Researcher: The surface this antibody Fv covers is mostly the strands of small ribosomal subunit protein bS6, from Candidatus Collierbacteria, along with neighbouring loops.

The target sequence is: METQYELIALFPTKMNDIMAEKTLADLSKASKFKVVEVDKWGIKQLAYPIKKETKAYYLRLVIEGGDTKTLANSLKLDESLLRHLLVKSDAKVPAKKAVKVGKETK

The starting design is: VH: EVQLVESGGGLVQPGRSLRLSCTTSGFTDDFPIVSWFRQAPGKGLEWVGFILVLGDVKTAEYAAFVKGRFTISRDDSRSIAYLQMTSLKPEDTAVYYCSRRQGPNNALEYWGQGTLVTVSS VL: DILMTQTPLSLSVTPGQPASISCKSSQSLLYSNNNRYYYWYLQKPGQSPQLLIYEVSNRFSGVPERFSGSGSGTDFTLKIRRVEAEDVGVYYCMQTVQLQSTFGQGTKVEIK

The predicted pose of the binder on its target:
């Protein structure tokens, strides 16, 4: 069973949901992760502006099997993100049930 | 060991304010969300809102019935979350719970014991 | 807001007999063609809610096999194959689409 991680990222609202999802999926796959799940948390109001943004688009991915050091470095360097969090998950269900989620919509 | 403890409930007159606390300890992940729920005596569970904290970024959302009156916040250590209630109404009488998850499935696995708020003259 | 409607609101069941609880959402819970946002909870008398079923059909750790969940779209069902005395309490369906949680009204299960 592969180790799973959750990747939570915030994007400017001018970036549409399809491009935000593609950005995170591409970064994850380049670091050898399989994308298991995509969760669109949506546009939410920020308590304080960040880079002139008062709202942000929140996106969560469940990813597995990749190189976390490479991914963390890529996320820090990506100019399209406002913020991110990479969290290791304690899996309670075998990852094989998530095969359909590994095929992302563009 | 994992613990969630709500506190700060009590009897309060309509129109007054009250602040509830949710103290968390023993969690093994850095998940950024704490949610508040309530349950009026003899009634069902109702979502109040959440706070999401990602480094210096904070976001909170609220159920329509409490929006503008309730505020959720979290301390810098992320070990204590607060529910600030203002303009309290008799309809806000309930046991208030905080909850959060631990696994990757978004399920709310951990609930506190609740703290009772009674809004009455 | 997504409304969750449970039926029935009360069940009185003879021990050993099956029970079925229906939950309907006001809009589809298929987010990216995945049912991961749907849960069942049990609240026993005097206790906090406890998780029974996550992501539609997965039993949480320690939940007996007599409990099963199913459904998709707007229609979801919790079944108890053979009700036991320890199964009394109020059952809630719940969804978490876009982090906004909503519960059904609850179904009180009692033993005849």
């Amino acid at each position: 069973m592969e180790t799973q991680y959750e990747l939570i990222a915030l994007f400017p609202t001018k970036m549409n949901d399809i491009m935000a999802e593609k950005t995170l999926a591409d970064l994850s796959k380049a670091s050898k992760f399989k994308v298991v799940e995509v969760d669109k948390w949506g546009i939410k109001q920020l308590a304080y502006p960040i880079k002139k943004e008062t709202k942000a688009y929140y996106l969560r991915l469940v990813i597995e099997g990749g190189d976390t050091k490479t991914l963390a470095n890529s996320l820090k360097l990506d100019e399209s993100l406002l913020r991110h969090l990479l969290v290791k998950s304690d899996a309670k269900v075998p990852a094989k049930k998530a095969v359909k989620v590994g095929k992302e919509t563009k | 060991e994992v613990q969630l403890v709500e506190s700060g409930g009590g009897l309060v007159q309509p129109g007054r304010s009250l602040r509830l606390s949710c103290t968390t300890s023993g969690f093994t992940d850095d998940f950024p969300i704490v949610s508040w729920f309530r349950q009026a005596p003899g009634k069902g569970l109702e979502w109040v809102g959440f706070i999401l904290v990602l480094g210096d970024v904070k976001t909170a959302e609220y159920a329509a019935f409490v929006k503008g009156r309730f505020t959720i916040s979290r301390d810098d250590s992320r070990s204590i979350a607060y529910l600030q209630m203002t303009s309290l109404k008799p309809e806000d009488t309930a046991v208030y719970y905080c909850s959060r998850r631990q696994g990757p499935n978004n399920a709310l696995e951990y609930w506190g014991q609740g703290t009772l708020v009674t809004v009455s003259s | 807001d997504i409304l969750m409607t449970q039926t029935p609101l009360s069940l009185s069941v003879t021990p050993g007999q099956p029970a079925s609880i229906s939950c309907k959402s006001s809009q589809s819970l298929l987010y990216s063609n995945n049912n991961r946002y749907y849960y069942w909870y049990l609240q026993k008398p005097g206790q906090s809610p406890q998780l029974l079923i996550y992501e539609v059909s997965n039993r949480f750790s320690g939940v007996p096999e007599r409990f099963s969940g199913s459904g998709s779209g707007t229609d979801f069902t919790l079944k108890i194959r053979r009700v036991e005395a320890e199964d009394v309490g109020v059952y809630y369906c719940m969804q978490t689409v876009q982090l906004q949680s909503t519960f059904g009204q609850g179904t009180k299960v009692e033993i005849k």

Modeller: Every structure and binding outcome here is a computer prediction, not a measurement. Residues are numbered sequentially along each chain, without an antibody numbering scheme. Each mutant is compared with the working design, the best so far.

Researcher: Is heavy-chain P104L predicted to improve on the starting design?

Modeller: Yes, it is a predicted improvement, and becomes the working design. Pro104, in CDR-H3, lies against target Ser89 and hydrogen-bonds through its backbone to target Arg60. Leucine keeps both contacts and also reaches target Gln4 and Glu6 as the pose shifts. Its longer side chain probably covers surface that proline leaves open.

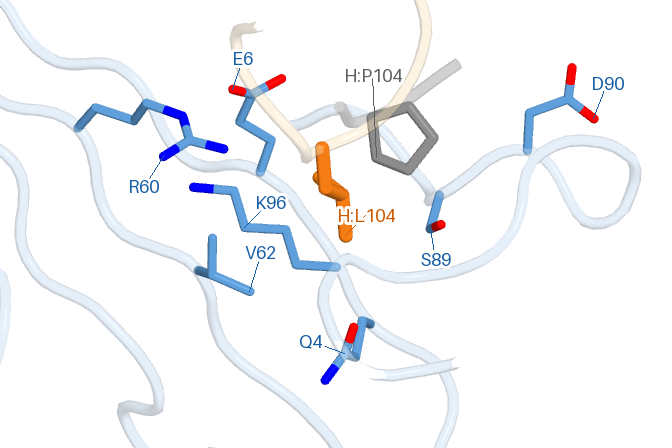
Heavy-chain P104L near target Gln4, Glu6, Arg60 and Ser89, with the old side chain gray, the new one orange and target residues blue. Dashes in these pictures mark polar contacts in a single prediction; only those that persist from model to model count as bonds in the text.

Researcher: Does heavy-chain D56E make the association less stable?

Modeller: Yes, the modelled association weakens, so aspartate stays. Asp56, in CDR-H2, forms a salt bridge with target Arg83. Glutamate does too, but the pose moves and heavy-chain Phe31 loses target Ile8 and Leu85. The extra methylene may force the binder to sit differently to keep the charges paired.

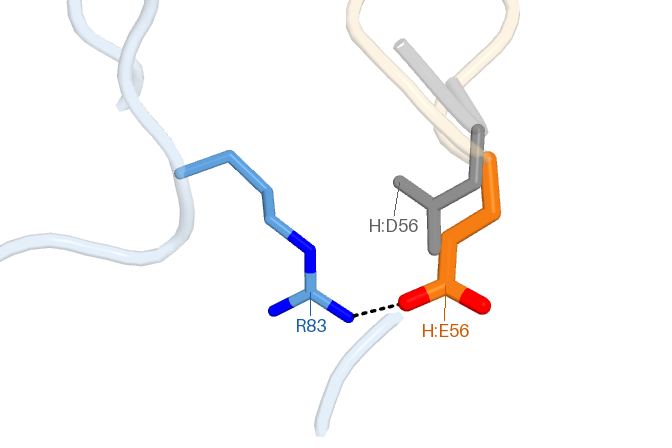
Heavy-chain D56E beside target Arg83.

Researcher: Should I prioritize heavy-chain R101K together with light-chain Q98G?

Modeller: Yes, predicted binding rises, and both join the working design. In CDR-H3, lysine keeps arginine's salt bridge to target Glu6 and still sits near the like charge of target Arg60. In CDR-L3, glycine gives up glutamine's packing on target Trp41 but retains the backbone hydrogen bond to target Lys44. The binder resettles, bringing heavy-chain Pro32 onto target Ile8 and Leu85, and light-chain Arg36 onto target Val99. Since the mutations come together, neither can be credited alone.

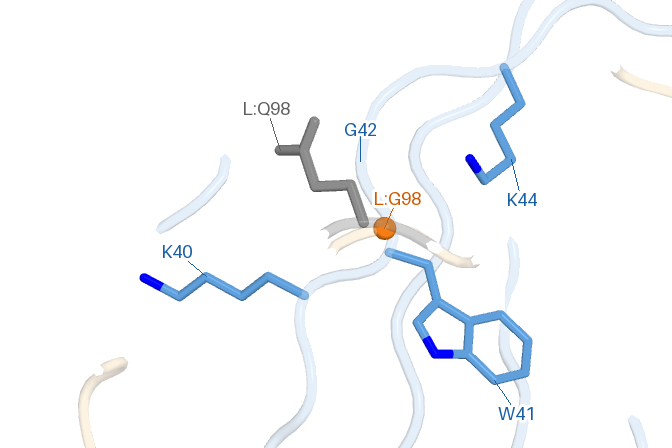
Light-chain Q98G with target Lys40, Trp41, Gly42 and Lys44.

Researcher: Would heavy-chain G103Q improve on the working design?

Modeller: No, the prediction is a step backward. Gly103, in CDR-H3, only grazes target Glu6 and Val93. Glutamine rests against target Ser89, while neighbouring heavy-chain Leu104 trades target Lys96 for Val93. A side chain here may disturb how the loop presents that leucine.

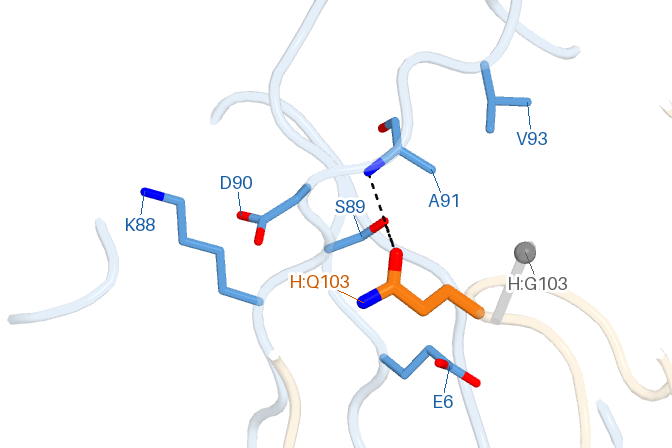
Heavy-chain G103Q near target Glu6, Ser89 and Val93.

Researcher: Is the complex less stable with heavy-chain D56V?

Modeller: Yes, it is predicted to be far less stable. Valine has no charge with which to replace aspartate's salt bridge to target Arg83. That loss is a plausible cause, but the mutant has no reliable pose, so its contacts cannot be read.

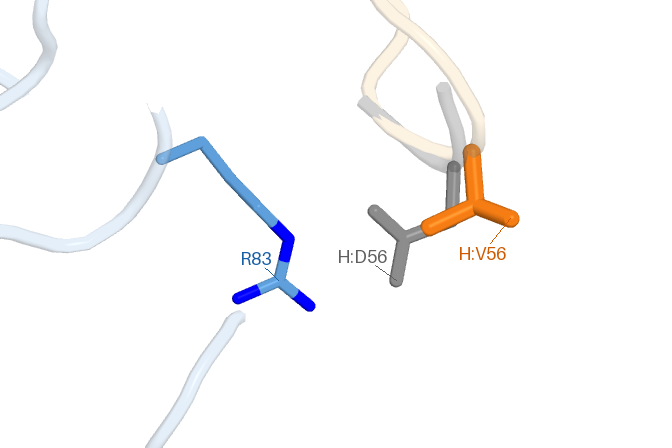
Heavy-chain D56V beside target Arg83, with the mutant laid onto the earlier design's pose.

Researcher: Does light-chain L99I deserve priority?

Modeller: No, expected binding falls. Leu99, in CDR-L3, packs against target Trp41 and Lys44, and so does isoleucine. However, adjacent light-chain Gly98 loses its backbone hydrogen bond to target Lys44, and a new bond from light-chain Tyr37 to target Glu37 apparently fails to compensate. Isoleucine branches closer to the backbone, which may distort the loop.

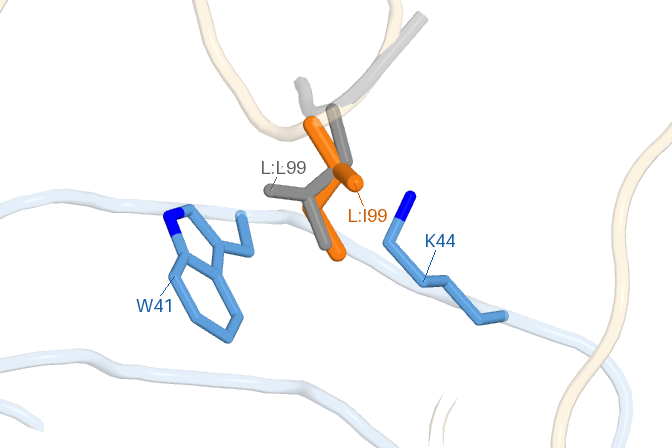
Light-chain L99I with target Trp41 and Lys44.

Researcher: Is light-chain L99M an improvement?

Modeller: No, it is a large step backward in the predictions. Methionine keeps leucine's contact with target Trp41 but not with Lys44. The pose shifts, separating heavy-chain Pro32 from target Ile8 and heavy-chain Leu54 from target His84. Being hydrophobic seems insufficient here without leucine's shape.

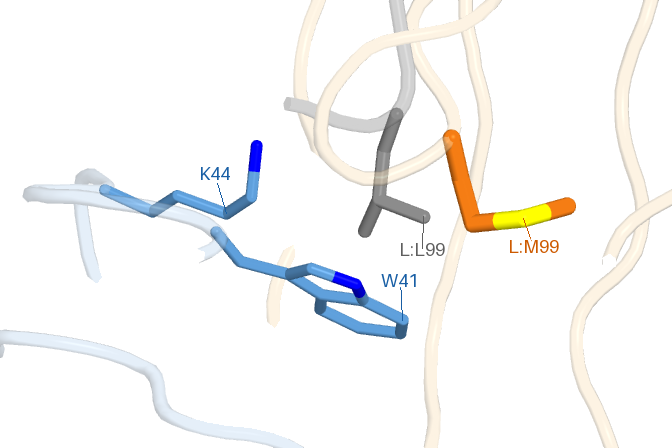
Light-chain L99M with target Trp41 and Lys44.

Researcher: Does combining heavy-chain G103Q with light-chain L99I destabilize the association?

Modeller: Yes, the computed association is much weaker. The mutations replace the glycine near target Glu6 and Val93, and the leucine on target Trp41 and Lys44. Each is unfavorable alone, and together they leave no trustworthy pose in which to examine new contacts.

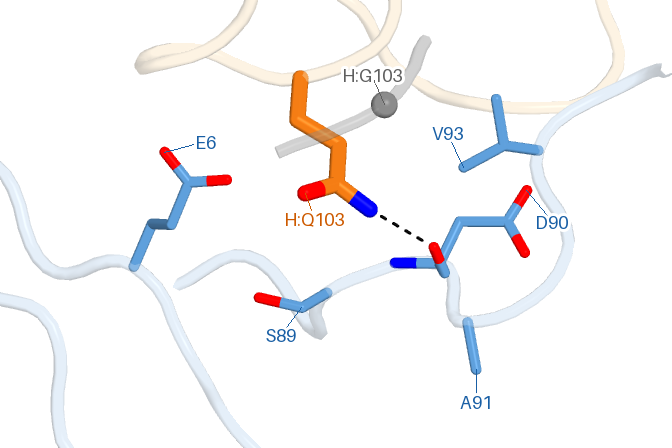
Heavy-chain G103Q near target Glu6, Ser89 and Val93.

Researcher: Should I put light-chain Y31S ahead when choosing binders to make?

Modeller: There is no particular reason to, as predicted binding is about the same, and the working design keeps its tyrosine. Tyr31, in CDR-L1, lies against target Lys40, whereas the small serine makes no lasting contact. That packing appears to contribute little.

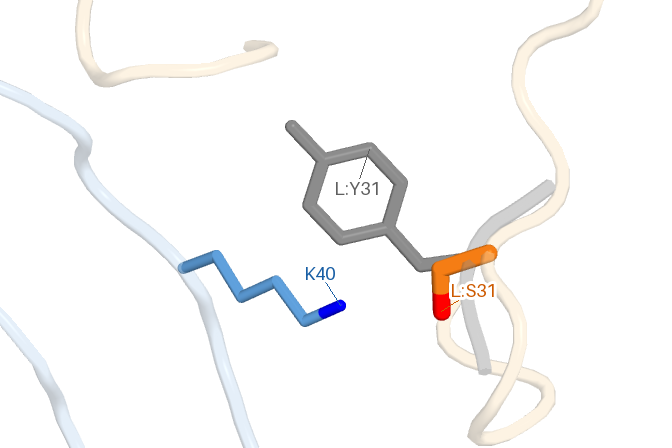
Light-chain Y31S beside target Lys40.

Researcher: Does heavy-chain D56N come out ahead of the working design?

Modeller: No, it is predicted to be far behind. Asparagine is about the size of aspartate but neutral, and the salt bridge to target Arg83 dwindles to a glancing contact. As the pose shifts, heavy-chain Pro32 loses target Ile8 and Leu85, and heavy-chain Ile33 loses target Trp41. Taken with glutamate and valine, this suggests the position needs both a negative charge and a short reach.

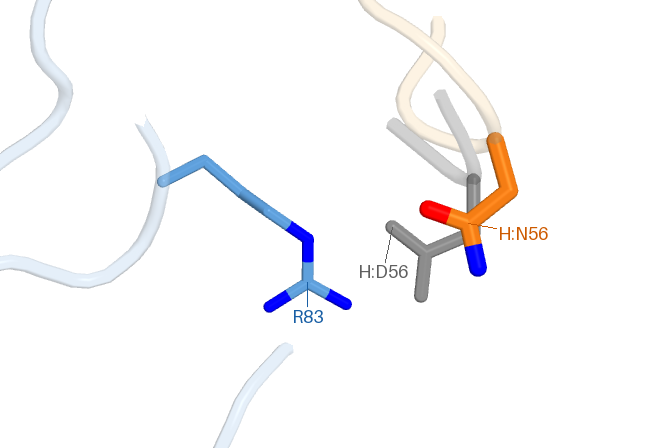
Heavy-chain D56N beside target Arg83.

Researcher: Does heavy-chain T59Q loosen the association?

Modeller: Yes, modelled stability drops sharply. Thr59, in CDR-H2, packs against target Lys44 and Tyr58, and hydrogen-bonds to that tyrosine and to the backbone of target Gln45. Glutamine instead meets target Leu46 and bonds to the backbone of target Ala47. Nearby, heavy-chain Leu52 loses target Trp41 and heavy-chain Leu54 loses target His84. Glutamine is probably too long for the spot where threonine's hydroxyl fits.

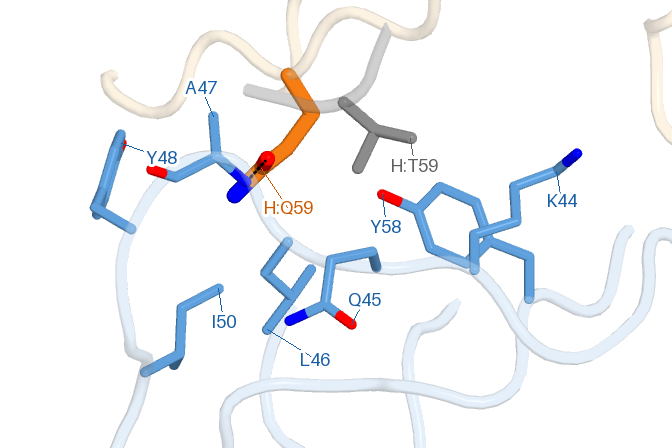
Heavy-chain T59Q among target Lys44, Gln45, Leu46, Ala47 and Tyr58.

Researcher: Should I prioritize light-chain E55W together with light-chain L99Q?

Modeller: No, predicted binding falls a long way. Glu55, in CDR-L2, forms a salt bridge with target Lys96, though it also sits near the like-charged target Glu37. Tryptophan removes both interactions and finds no stable contact. Glutamine at 99 keeps target Trp41 but loses Lys44, as methionine does. The pose shifts, and heavy-chain Leu104 also leaves target Lys96. Either mutation, or both, could be responsible.

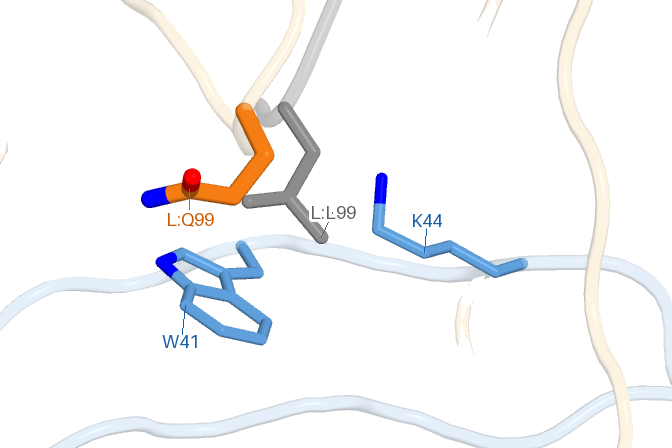
Light-chain L99Q with target Trp41 and Lys44.

Researcher: Is heavy-chain L104K better than the working design?

Modeller: No, it is predicted to be far worse. In the working design, Leu104 packs against target Gln4, Glu6, Val62, Ser89 and Lys96. Lysine packs only on Gln4, though its backbone bonds to target Arg60 and Ser89. The pose changes, and light-chain Glu55 loses its salt bridge to target Lys96. A positive charge near target Arg60 and Lys96 is likely unwelcome, and the comparison with proline also points to broad nonpolar packing here.

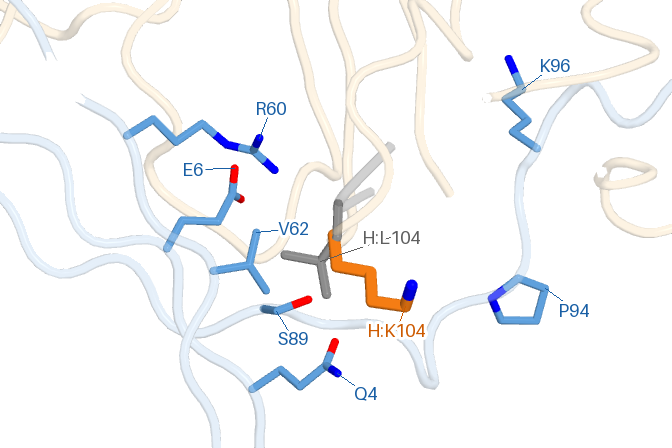
Heavy-chain L104K among target Gln4, Glu6, Arg60, Val62, Ser89 and Lys96.

Researcher: Does light-chain N33D make the complex less stable?

Modeller: Yes, the predicted complex is less stable. Asn33, in CDR-L1, rests on target Val38, while aspartate only brushes Val38 and Lys40. Heavy-chain Leu104 also loses target Lys96, and light-chain Arg36 loses target Val99. The added negative charge may suit this stretch poorly, since target Glu37 and Asp39 flank the valine.

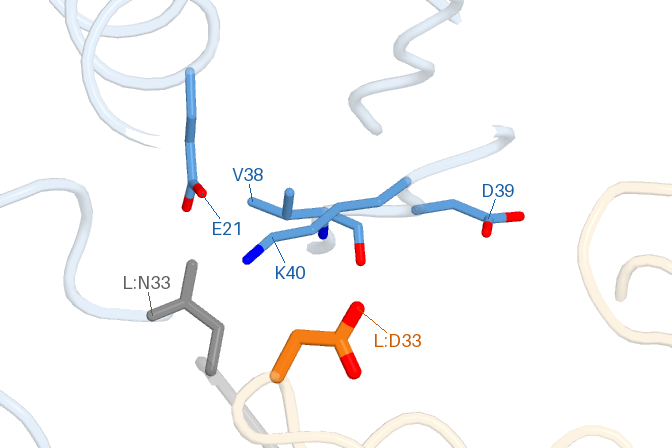
Light-chain N33D near target Glu21, Val38, Asp39 and Lys40.

Researcher: Should heavy-chain L54F be a priority?

Modeller: Yes, expected binding rises, and the mutation is carried forward. Leu54, in CDR-H2, packs against target Ile8, His84 and Leu85. Phenylalanine gives up Ile8, keeps the other two and adds target Leu10 and Arg83. Heavy-chain Lys58 also settles against target Ala47 and Tyr48, although heavy-chain Val57 loses target Ile50. The broad ring probably covers this largely nonpolar patch more fully.

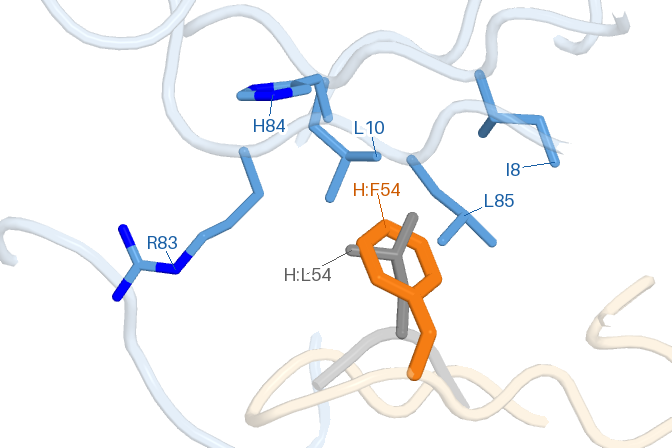
Heavy-chain L54F among target Ile8, Leu10, Arg83, His84 and Leu85.

Researcher: Which design is best overall?

Modeller: The one carrying heavy-chain L54F, R101K and P104L with light-chain Q98G. It is predicted to bind far better than the starting design, and its modelled interface is confident.

Its sequence is: VH: EVQLVESGGGLVQPGRSLRLSCTTSGFTDDFPIVSWFRQAPGKGLEWVGFILVFGDVKTAEYAAFVKGRFTISRDDSRSIAYLQMTSLKPEDTAVYYCSRKQGLNNALEYWGQGTLVTVSS VL: DILMTQTPLSLSVTPGQPASISCKSSQSLLYSNNNRYYYWYLQKPGQSPQLLIYEVSNRFSGVPERFSGSGSGTDFTLKIRRVEAEDVGVYYCMQTVGLQSTFGQGTKVEIK

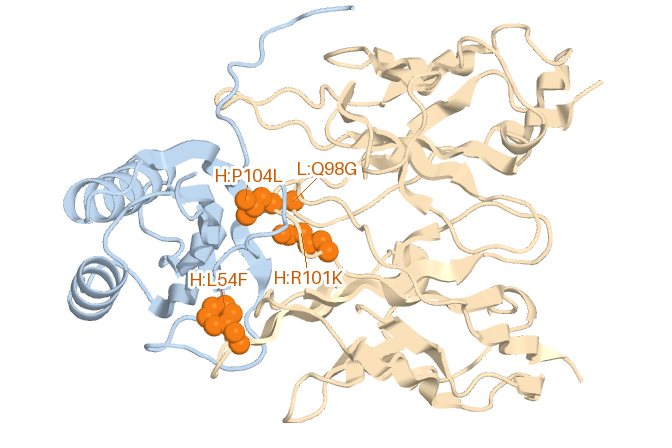
The whole final complex, with the target pale blue, the binder pale orange and side chains that differ from the start as orange spheres.

Researcher: What does this target want from a binder?

Modeller: The predictions favor well-fitted nonpolar side chains alongside precisely placed polar ones. In CDR-H2, that means heavy-chain Phe54 over target Leu10, His84 and Leu85, the short, acidic Asp56 against target Arg83, and the small Thr59 bonding to target Gln45 and Tyr58. In CDR-H3, they favor heavy-chain Leu104 across target Gln4, Glu6, Val62, Ser89 and Lys96, with glycine before it. Light-chain Leu99 suits target Trp41 and Lys44. Heavy-chain Lys101 and light-chain Gly98 are supported only as a pair, while light-chain 31 tolerates serine.

The predictions argue against neutralizing or lengthening heavy-chain Asp56, putting glutamine at heavy-chain 59 or 103, and adding positive charge at heavy-chain 104 or negative charge at light-chain 33. They also caution against seemingly conservative swaps at light-chain Leu99, where even isoleucine lowers predicted binding.